Engineer: The target is a 2OG-Fe(II) oxygenase family protein from Corynebacterium belfantii: MTQITTWSEERWALRSDNSVALVDKQEFEATPASLRFSYSDSLRAGVEPALAVRDLLSGIRSRDVADAFSHAYGSKIEYKSSDVARYRYGHYLRRHADTFADRVFGVLTFLSPDWSHSHGGELVVEAPDGSVDCIAPEPGALAMLPIQPGFQHLVSRIRTSDWVRFSVASHFSKGESDFSKADAGEII

The starting minibinder is: MRVVVVNVRKAPRKLKRLYLELFEKAAERAKEEGPGDDRDDPAEGIIKQAEKFEEEVEKEEEE

The predicted pose of the binder on its target:
């Protein structure tokens, strides 16, 4: 039987102002909730994913996908990266705006069947004009998350231990972009 | 470029078809490799996503 996807140890992040710090679990749990930024797992660097996940990521990275985005949006769009994330009971991503990055948007798909509203884990995106999109993290969704001024987003807290939120977030950029030293990694 | 929040029903048709093809290929791999030992395996979700994307694309082509 082929190897199952192996997850990293949990990642705990605190955010104050425009900085993100990775801390251990004990410090994370001792910190007031208002400073907690994320609590999610990701594939560990250097760890081989299951072949199905690897095939998916390879396809998302293909020129065909980047070309389709470029055609749809009228400018050269390039693949940057993907994150495969796992949110378990109590995990969430606090509301924030991406304050930097060469990224233009993220594309999210969800790999967790049998979602219900009691599970939590919704992706909520707030646009500059005040409109809000709430995306259920269930198969069939293809969500695009703008990475530009005025947008904020969050992942609501997972409210059950009987269901796990899996997602793939893929990030795309324009050909040239400004980089920021404060560019923080995040898992959506 | 204008970036928007979309679901499968609002994404450009070519993009939807590409993602369907990607997920179908990965789903075939997931079925061949077998299920994981617990709920920490996204393989079932890949299979379900392929099924849902196919349903969405077929509905649009019938309209």
């Amino acid at each position: 039987m082929t190897q199952i996807t192996t997850w990293s140890e949990e990642r705990w992040a605190l955010r104050s102002d425009n900085s993100v710090a990775l801390v251990d679990k004990q410090e994370f749990e001792a910190t007031p909730a208002s400073l907690r930024f994320s609590y999610s797992d990701s594939l560990r660097a250097g760890v081989e994913p299951a072949l199905a996940v690897r095939d998916l990521l390879s396809g998302i990275r293909s020129r065909d996908v980047a070309d389709a985005f470029s055609h749809a949006y009228g400018s050269k769009i390039e693949y940057k990266s993907s994150d495969v994330a796992r949110y378990r009971y109590g995990h969430y991503l606090r509301r924030h705006a991406d304050t930097f990055a060469d990224r233009v948007f993220g594309v999210l798909t969800f790999l967790s069947p049998d979602w219900s509203h009691s599970h939590g884990g919704e992706l909520v995106v707030e646009a500059p004009d005040g409109s809000v999109d709430c995306i259920a993290p269930e198969p069939g969704a293809l969500a695009m998350l703008p990475i530009q001024p005025g947008f904020q987003h969050l992942v609501s807290r997972i409210r059950t231990s009987d269901w796990v939120r899996f997602s793939v977030a893929s990030h795309f950029s324009k050909g040239e972009s400004d980089f920021s030293k404060a560019d923080a990694g995040e898992i959506i | 470029m204008r970036v928007v929040v979309v679901n499968v029903r609002k994404a450009p048709r070519k993009l939807k078809r590409l993602y369907l093809e990607l997920f179908e290929k990965a789903a075939e791999r997931a079925k061949e490799e077998g299920p994981g030992d617990d709920r920490d395996d996204p393989a079932e979700g890949i299979i379900k996503q392929a099924e849902k994307f196919e349903e969405e694309v077929e509905k649009e082509e019938e309209e």

Where does it sit?

Analyst: Its two helices and adjoining loops cover a largely hydrophobic target surface around Leu56, Ile60, Leu111 and Leu142. All structures and binding effects here come from computer modelling, not measurement.

Engineer: What does D37L do? The binder's loop residue Asp37 has no steady target contact.

Analyst: Predicted binding is unchanged. Leucine finds no lasting partner either.

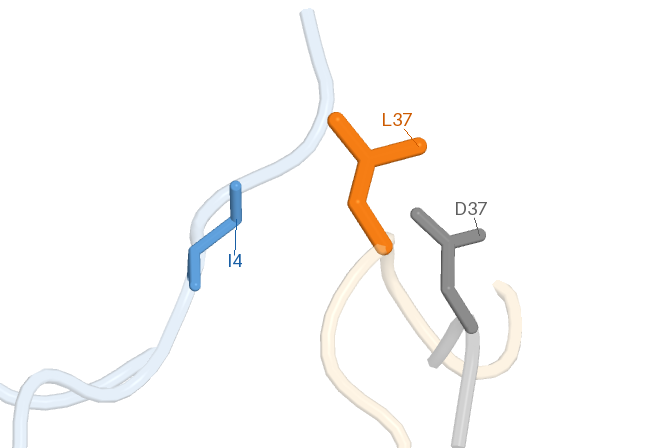
D37L near target Ile4, with the old side chain gray, the new orange and target residues blue. In every panel, a dashed line is a polar contact in that particular model; only those that persist from model to model count as bonds in the text.

Engineer: And D40N, P42L and G45S? Loop residue Asp40 salt-bridges target Arg86. In the binder's second helix, Pro42 meets target Leu111 and Phe166, and Gly45 grazes Leu111.

Analyst: The mutant underperforms in silico. Leu42 and Ser45 add contacts, but Asn40 loses the salt bridge, a possible cost.

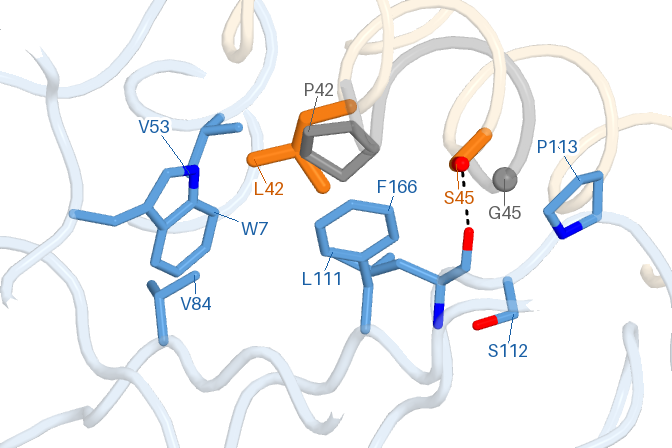
P42L and G45S near target Trp7, Leu111 and Phe166.

Engineer: What about A11M, R29W and K48V? Ala11 brushes target Leu142, first-helix Arg29 salt-bridges target Asp55, and Lys48 touches target Pro139.

Analyst: Predicted affinity falls sharply, with no reliable placement. Losing the charge pair may contribute.

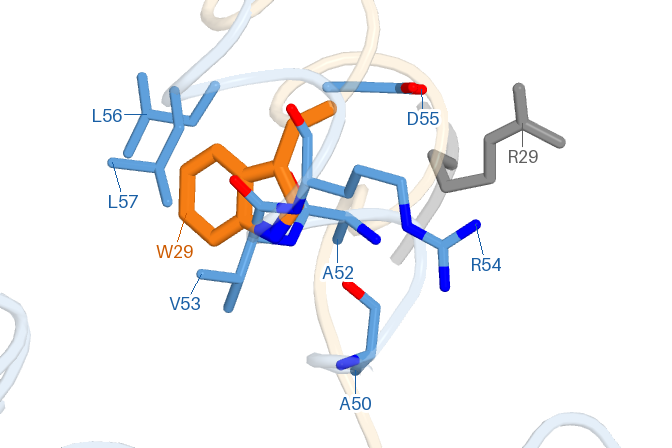
R29W overlaid on the earlier pose near target Asp55.

Engineer: Y19D, D40E and D41N? First-helix Tyr19 nestles against target Ile60, Val107, Thr109 and Leu142. Asp40 pairs with target Arg86, and Asp41 touches target Ile4.

Analyst: Predicted binding is far weaker and the pose uncertain. Putting a charge into Tyr19's hydrophobic pocket is the likeliest problem.

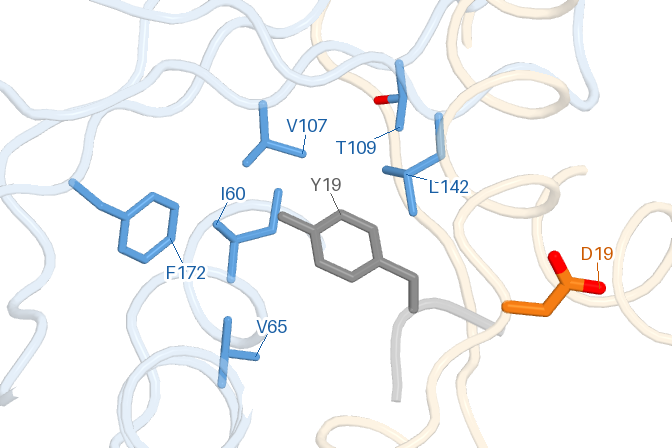
Y19D overlaid on the earlier pose near target Ile60, Val107 and Leu142.

Engineer: Q49M? Second-helix Gln49 touches target Pro139 and hydrogen-bonds to the backbone of Gly140 and Ala141.

Analyst: Predicted affinity holds steady. Methionine reaches target Leu56 and Leu111, perhaps offsetting the lost hydrogen bonds.

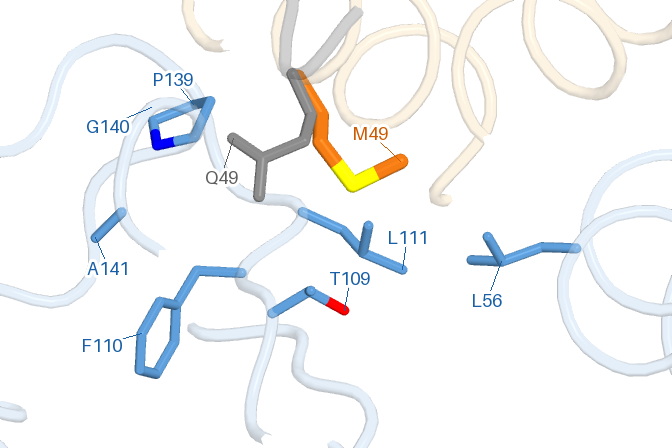
Q49M near target Leu56, Leu111 and Pro139.

Engineer: How does F23Y fare? First-helix Phe23 lies against target Leu56, Thr109 and Leu111.

Analyst: It performs about equally in silico. Tyrosine keeps those contacts and hydrogen-bonds to Thr109, without evident benefit.

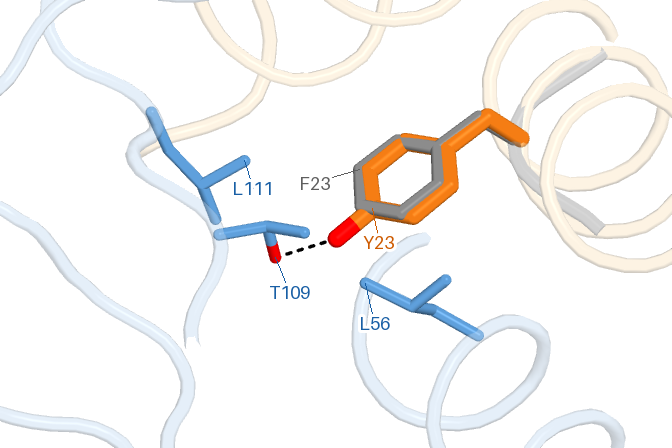
F23Y near target Leu56, Thr109 and Leu111.

Engineer: L22F, G45V and Q49F? Leu22 touches target Gly59 and Ile60, Gly45 skims target Leu111, and Gln49 bonds to the target's backbone.

Analyst: The mutant badly underperforms in silico, with no dependable pose. All three residues grow, so crowding somewhere is plausible.

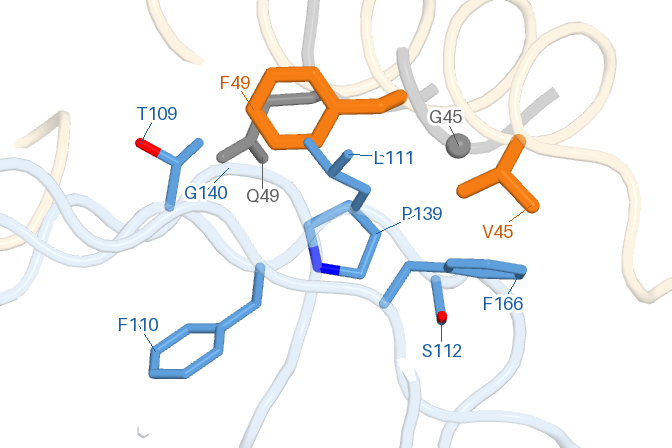
Q49F and G45V near target Leu111, Ser112 and Pro139.

Engineer: L15F, L18F and K52M? First-helix Leu15 and Leu18 meet target Phe69 and Asp64, respectively. Second-helix Lys52 meets target Pro139 and Gly140.

Analyst: Predicted binding is weaker. Both rings gain neighbours and Met52 keeps lysine's, while the binder's Phe53 loses target Leu142. The contacts single out no cause.

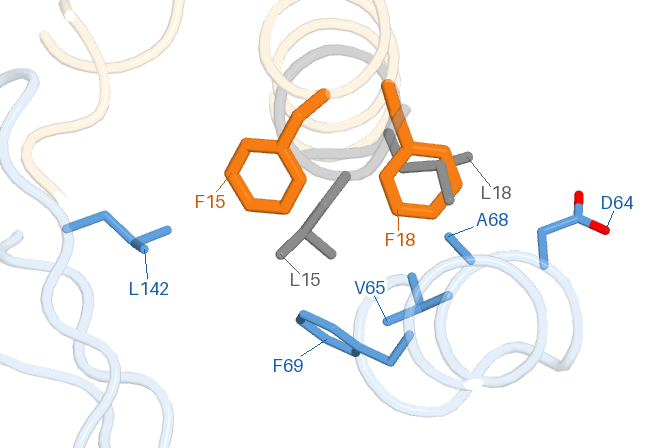
L18F and L15F near target Asp64, Ala68 and Phe69.

Engineer: And Q49F alone, again replacing the glutamine bonded to target Gly140 and Ala141?

Analyst: Predicted affinity rises, making this the running best. The ring contacts target Thr109, Leu111, Pro139, Gly140 and Ala141, probably filling the hollow better than glutamine or methionine. That points to L22F or G45V in the earlier triple.

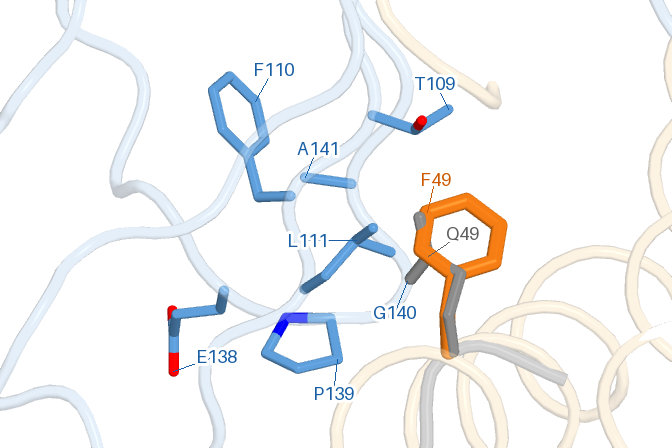
Q49F near target Thr109, Leu111 and Pro139.

Engineer: With Phe49 carried forward, what about V5A? Val5, in the binder's opening loop, touches target Val125 and Pro146.

Analyst: Predicted binding hardly moves. Alanine meets target Met144 instead, so valine's bulk seems dispensable.

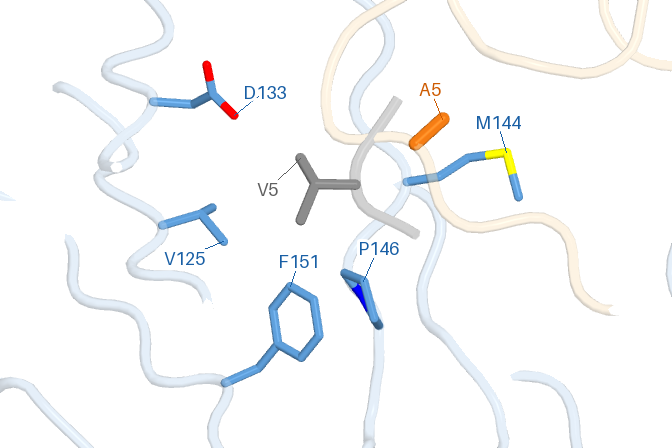
V5A near target Val125, Met144 and Pro146.

Engineer: D40N, F49H and K52Y? Asp40 contacts target Trp7 and Arg86, Phe49 fills its hollow, and Lys52 touches target Pro139.

Analyst: Predicted affinity drops. Asn40 and Tyr52 keep those partners. His49 hydrogen-bonds to target backbone but loses Leu111 and Pro139, suggesting a polar ring fits less well.

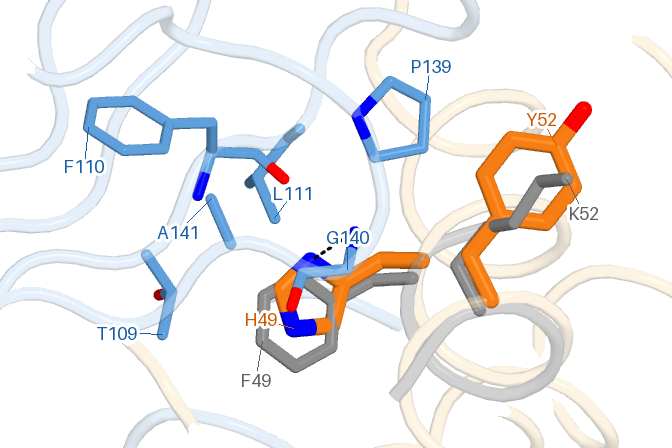
F49H and K52Y near target Phe110, Pro139 and Gly140.

Engineer: Y19A, R39P and I46T? Tyr19 occupies its pocket, loop residue Arg39 grazes target Ile4, and second-helix Ile46 meets target Ala52, Val53 and Leu111.

Analyst: Predicted binding is much weaker, and no convincing pose emerges. Stripping hydrophobic bulk from both helices could explain it.

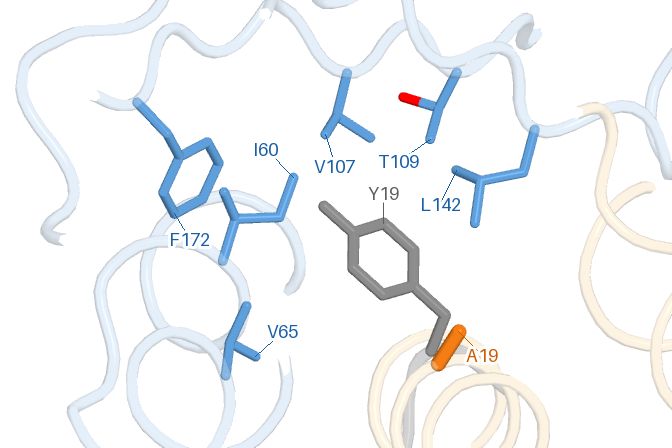
Y19A near target Ile60, Val107 and Leu142.

Engineer: D40Q, D41F and F49L? Asp40 contacts target Trp7 and Arg86, Asp41 brushes target Phe166, and Phe49 spans target Thr109 to Pro139.

Analyst: This underperforms the running best in silico. Gln40 loses Arg86, and Phe41 finds target Ala50. Leu49 keeps only Pro139, perhaps underfilling the hollow.

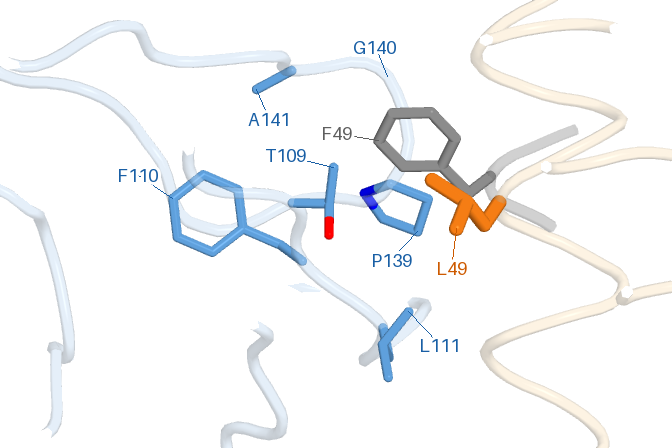
F49L near target Thr109, Leu111 and Pro139.

Engineer: V6F, R39E and D40W? Val6 touches and backbone-bonds to target Met144, Arg39 grazes target Ile4, and Asp40 contacts target Trp7 and Arg86.

Analyst: Predicted affinity stays level, though the pose shifts. Phe6 reaches target Tyr73 and Phe105, and Trp40 finds target Trp163 and Phe166. Phe49 loses target Leu111 and Pro139, possibly cancelling those gains.

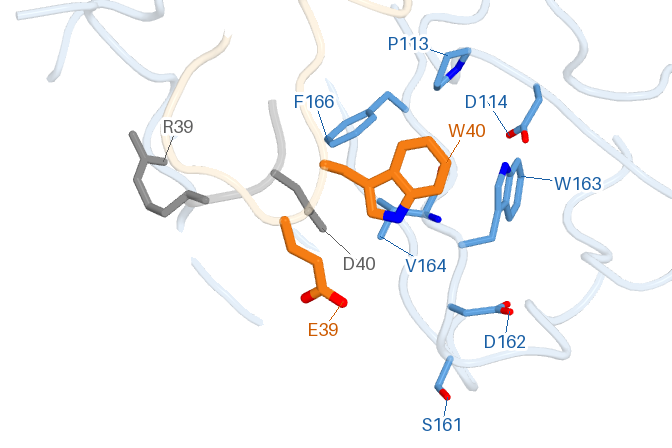
D40W and R39E near target Pro113, Trp163 and Phe166.

Engineer: What if V6A trims that same valine beside target Met144?

Analyst: Predicted binding is similar. Alanine has no steady contact, suggesting this position contributes little here.

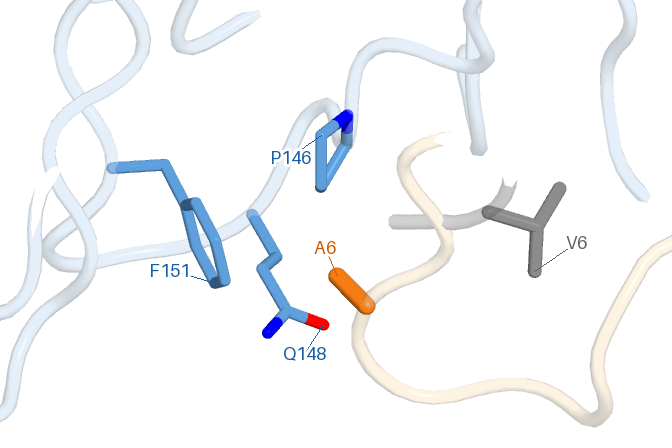
V6A near target Pro146, Gln148 and Phe151, with the old binder overlaid on the new pose.

Engineer: K52M alone? Lys52 rests against target Pro139.

Analyst: Predicted affinity plunges, and the placement becomes unreliable. The contacts don't explain it, especially since the earlier mutant containing Met52 keeps a pose.

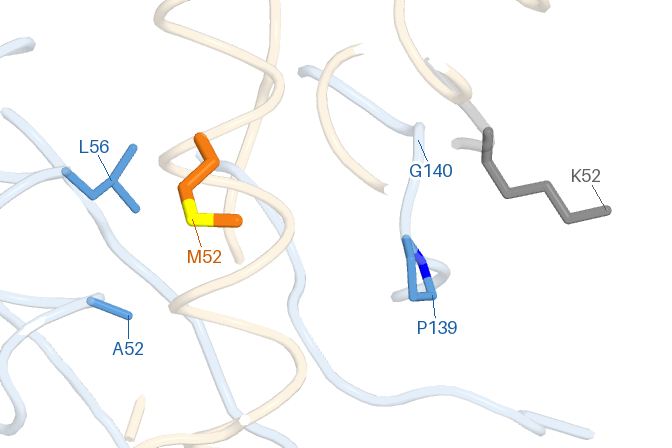
K52M overlaid on the earlier pose near target Pro139 and Gly140.

Engineer: V5A, L15V and P42M? Val5 touches target Val125 and Pro146, Leu15 meets target Phe69, and Pro42 meets target Val53, Leu111 and Phe166.

Analyst: The mutant outperforms in silico and becomes the running best. The pose shifts, Val15 adds target Ala68, and Met42 adds target Trp7 and Val84. Flexible methionine may fill that pocket better. V5A alone is neutral, but the other two mutations aren't separated.

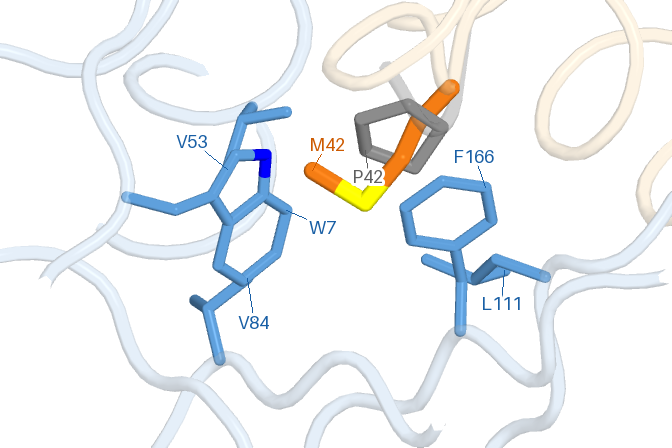
P42M near target Trp7, Val53, Val84, Leu111 and Phe166.

Engineer: On that background, L22T, R39F and A43N? Leu22 meets target Gly59 and Ile60, Arg39 brushes target Trp7, and Ala43 has no steady partner.

Analyst: Predicted binding is essentially unchanged. Thr22 trades target Ile60 for Leu56, Phe39 finds target Val164, and Asn43 grazes target Ala52. These positions seem to tolerate some change.

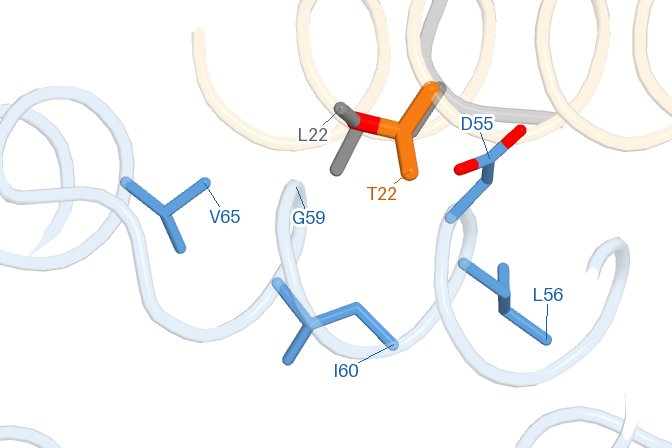
L22T near target Leu56, Gly59 and Ile60.

Engineer: Which design is best overall?

Analyst: The one carrying V5A, L15V, P42M and Q49F, with far stronger predicted binding than the start: MRVVAVNVRKAPRKVKRLYLELFEKAAERAKEEGPGDDRDDMAEGIIKFAEKFEEEVEKEEEE

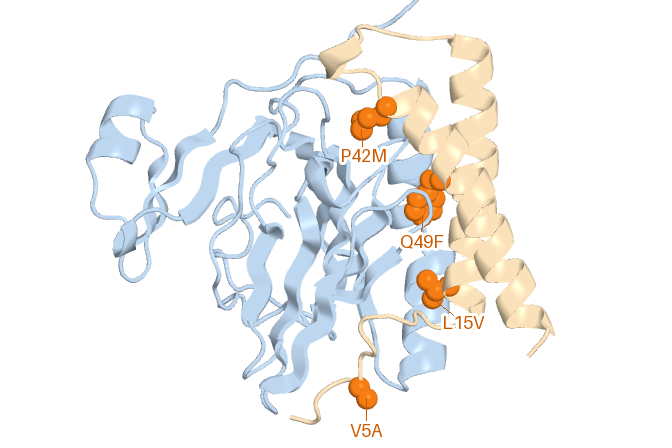
The final complex, with the target pale blue, the binder pale orange and changed side chains as orange spheres.

Engineer: So what does this target want?

Analyst: The predictions favor well-fitted hydrophobic side chains on both binder helices. The clearest case is phenylalanine at 49, against target Thr109, Leu111 and Gly140. Tyr19 fills the pocket by target Ile60 and Leu142, position 23 accepts phenylalanine or tyrosine, and Ile46 covers target Leu111. Met42 and Val15 are favored together. At the edges, the best design keeps salt bridges from Arg29 to target Asp55 and from Asp40 to target Arg86, though Asp40 appears replaceable.

The predictions disfavor methionine in place of Lys52. With less certainty, because these mutations come in groups, they argue against small or charged residues at 19, histidine or leucine at 49, and enlarging 22 and 45 together.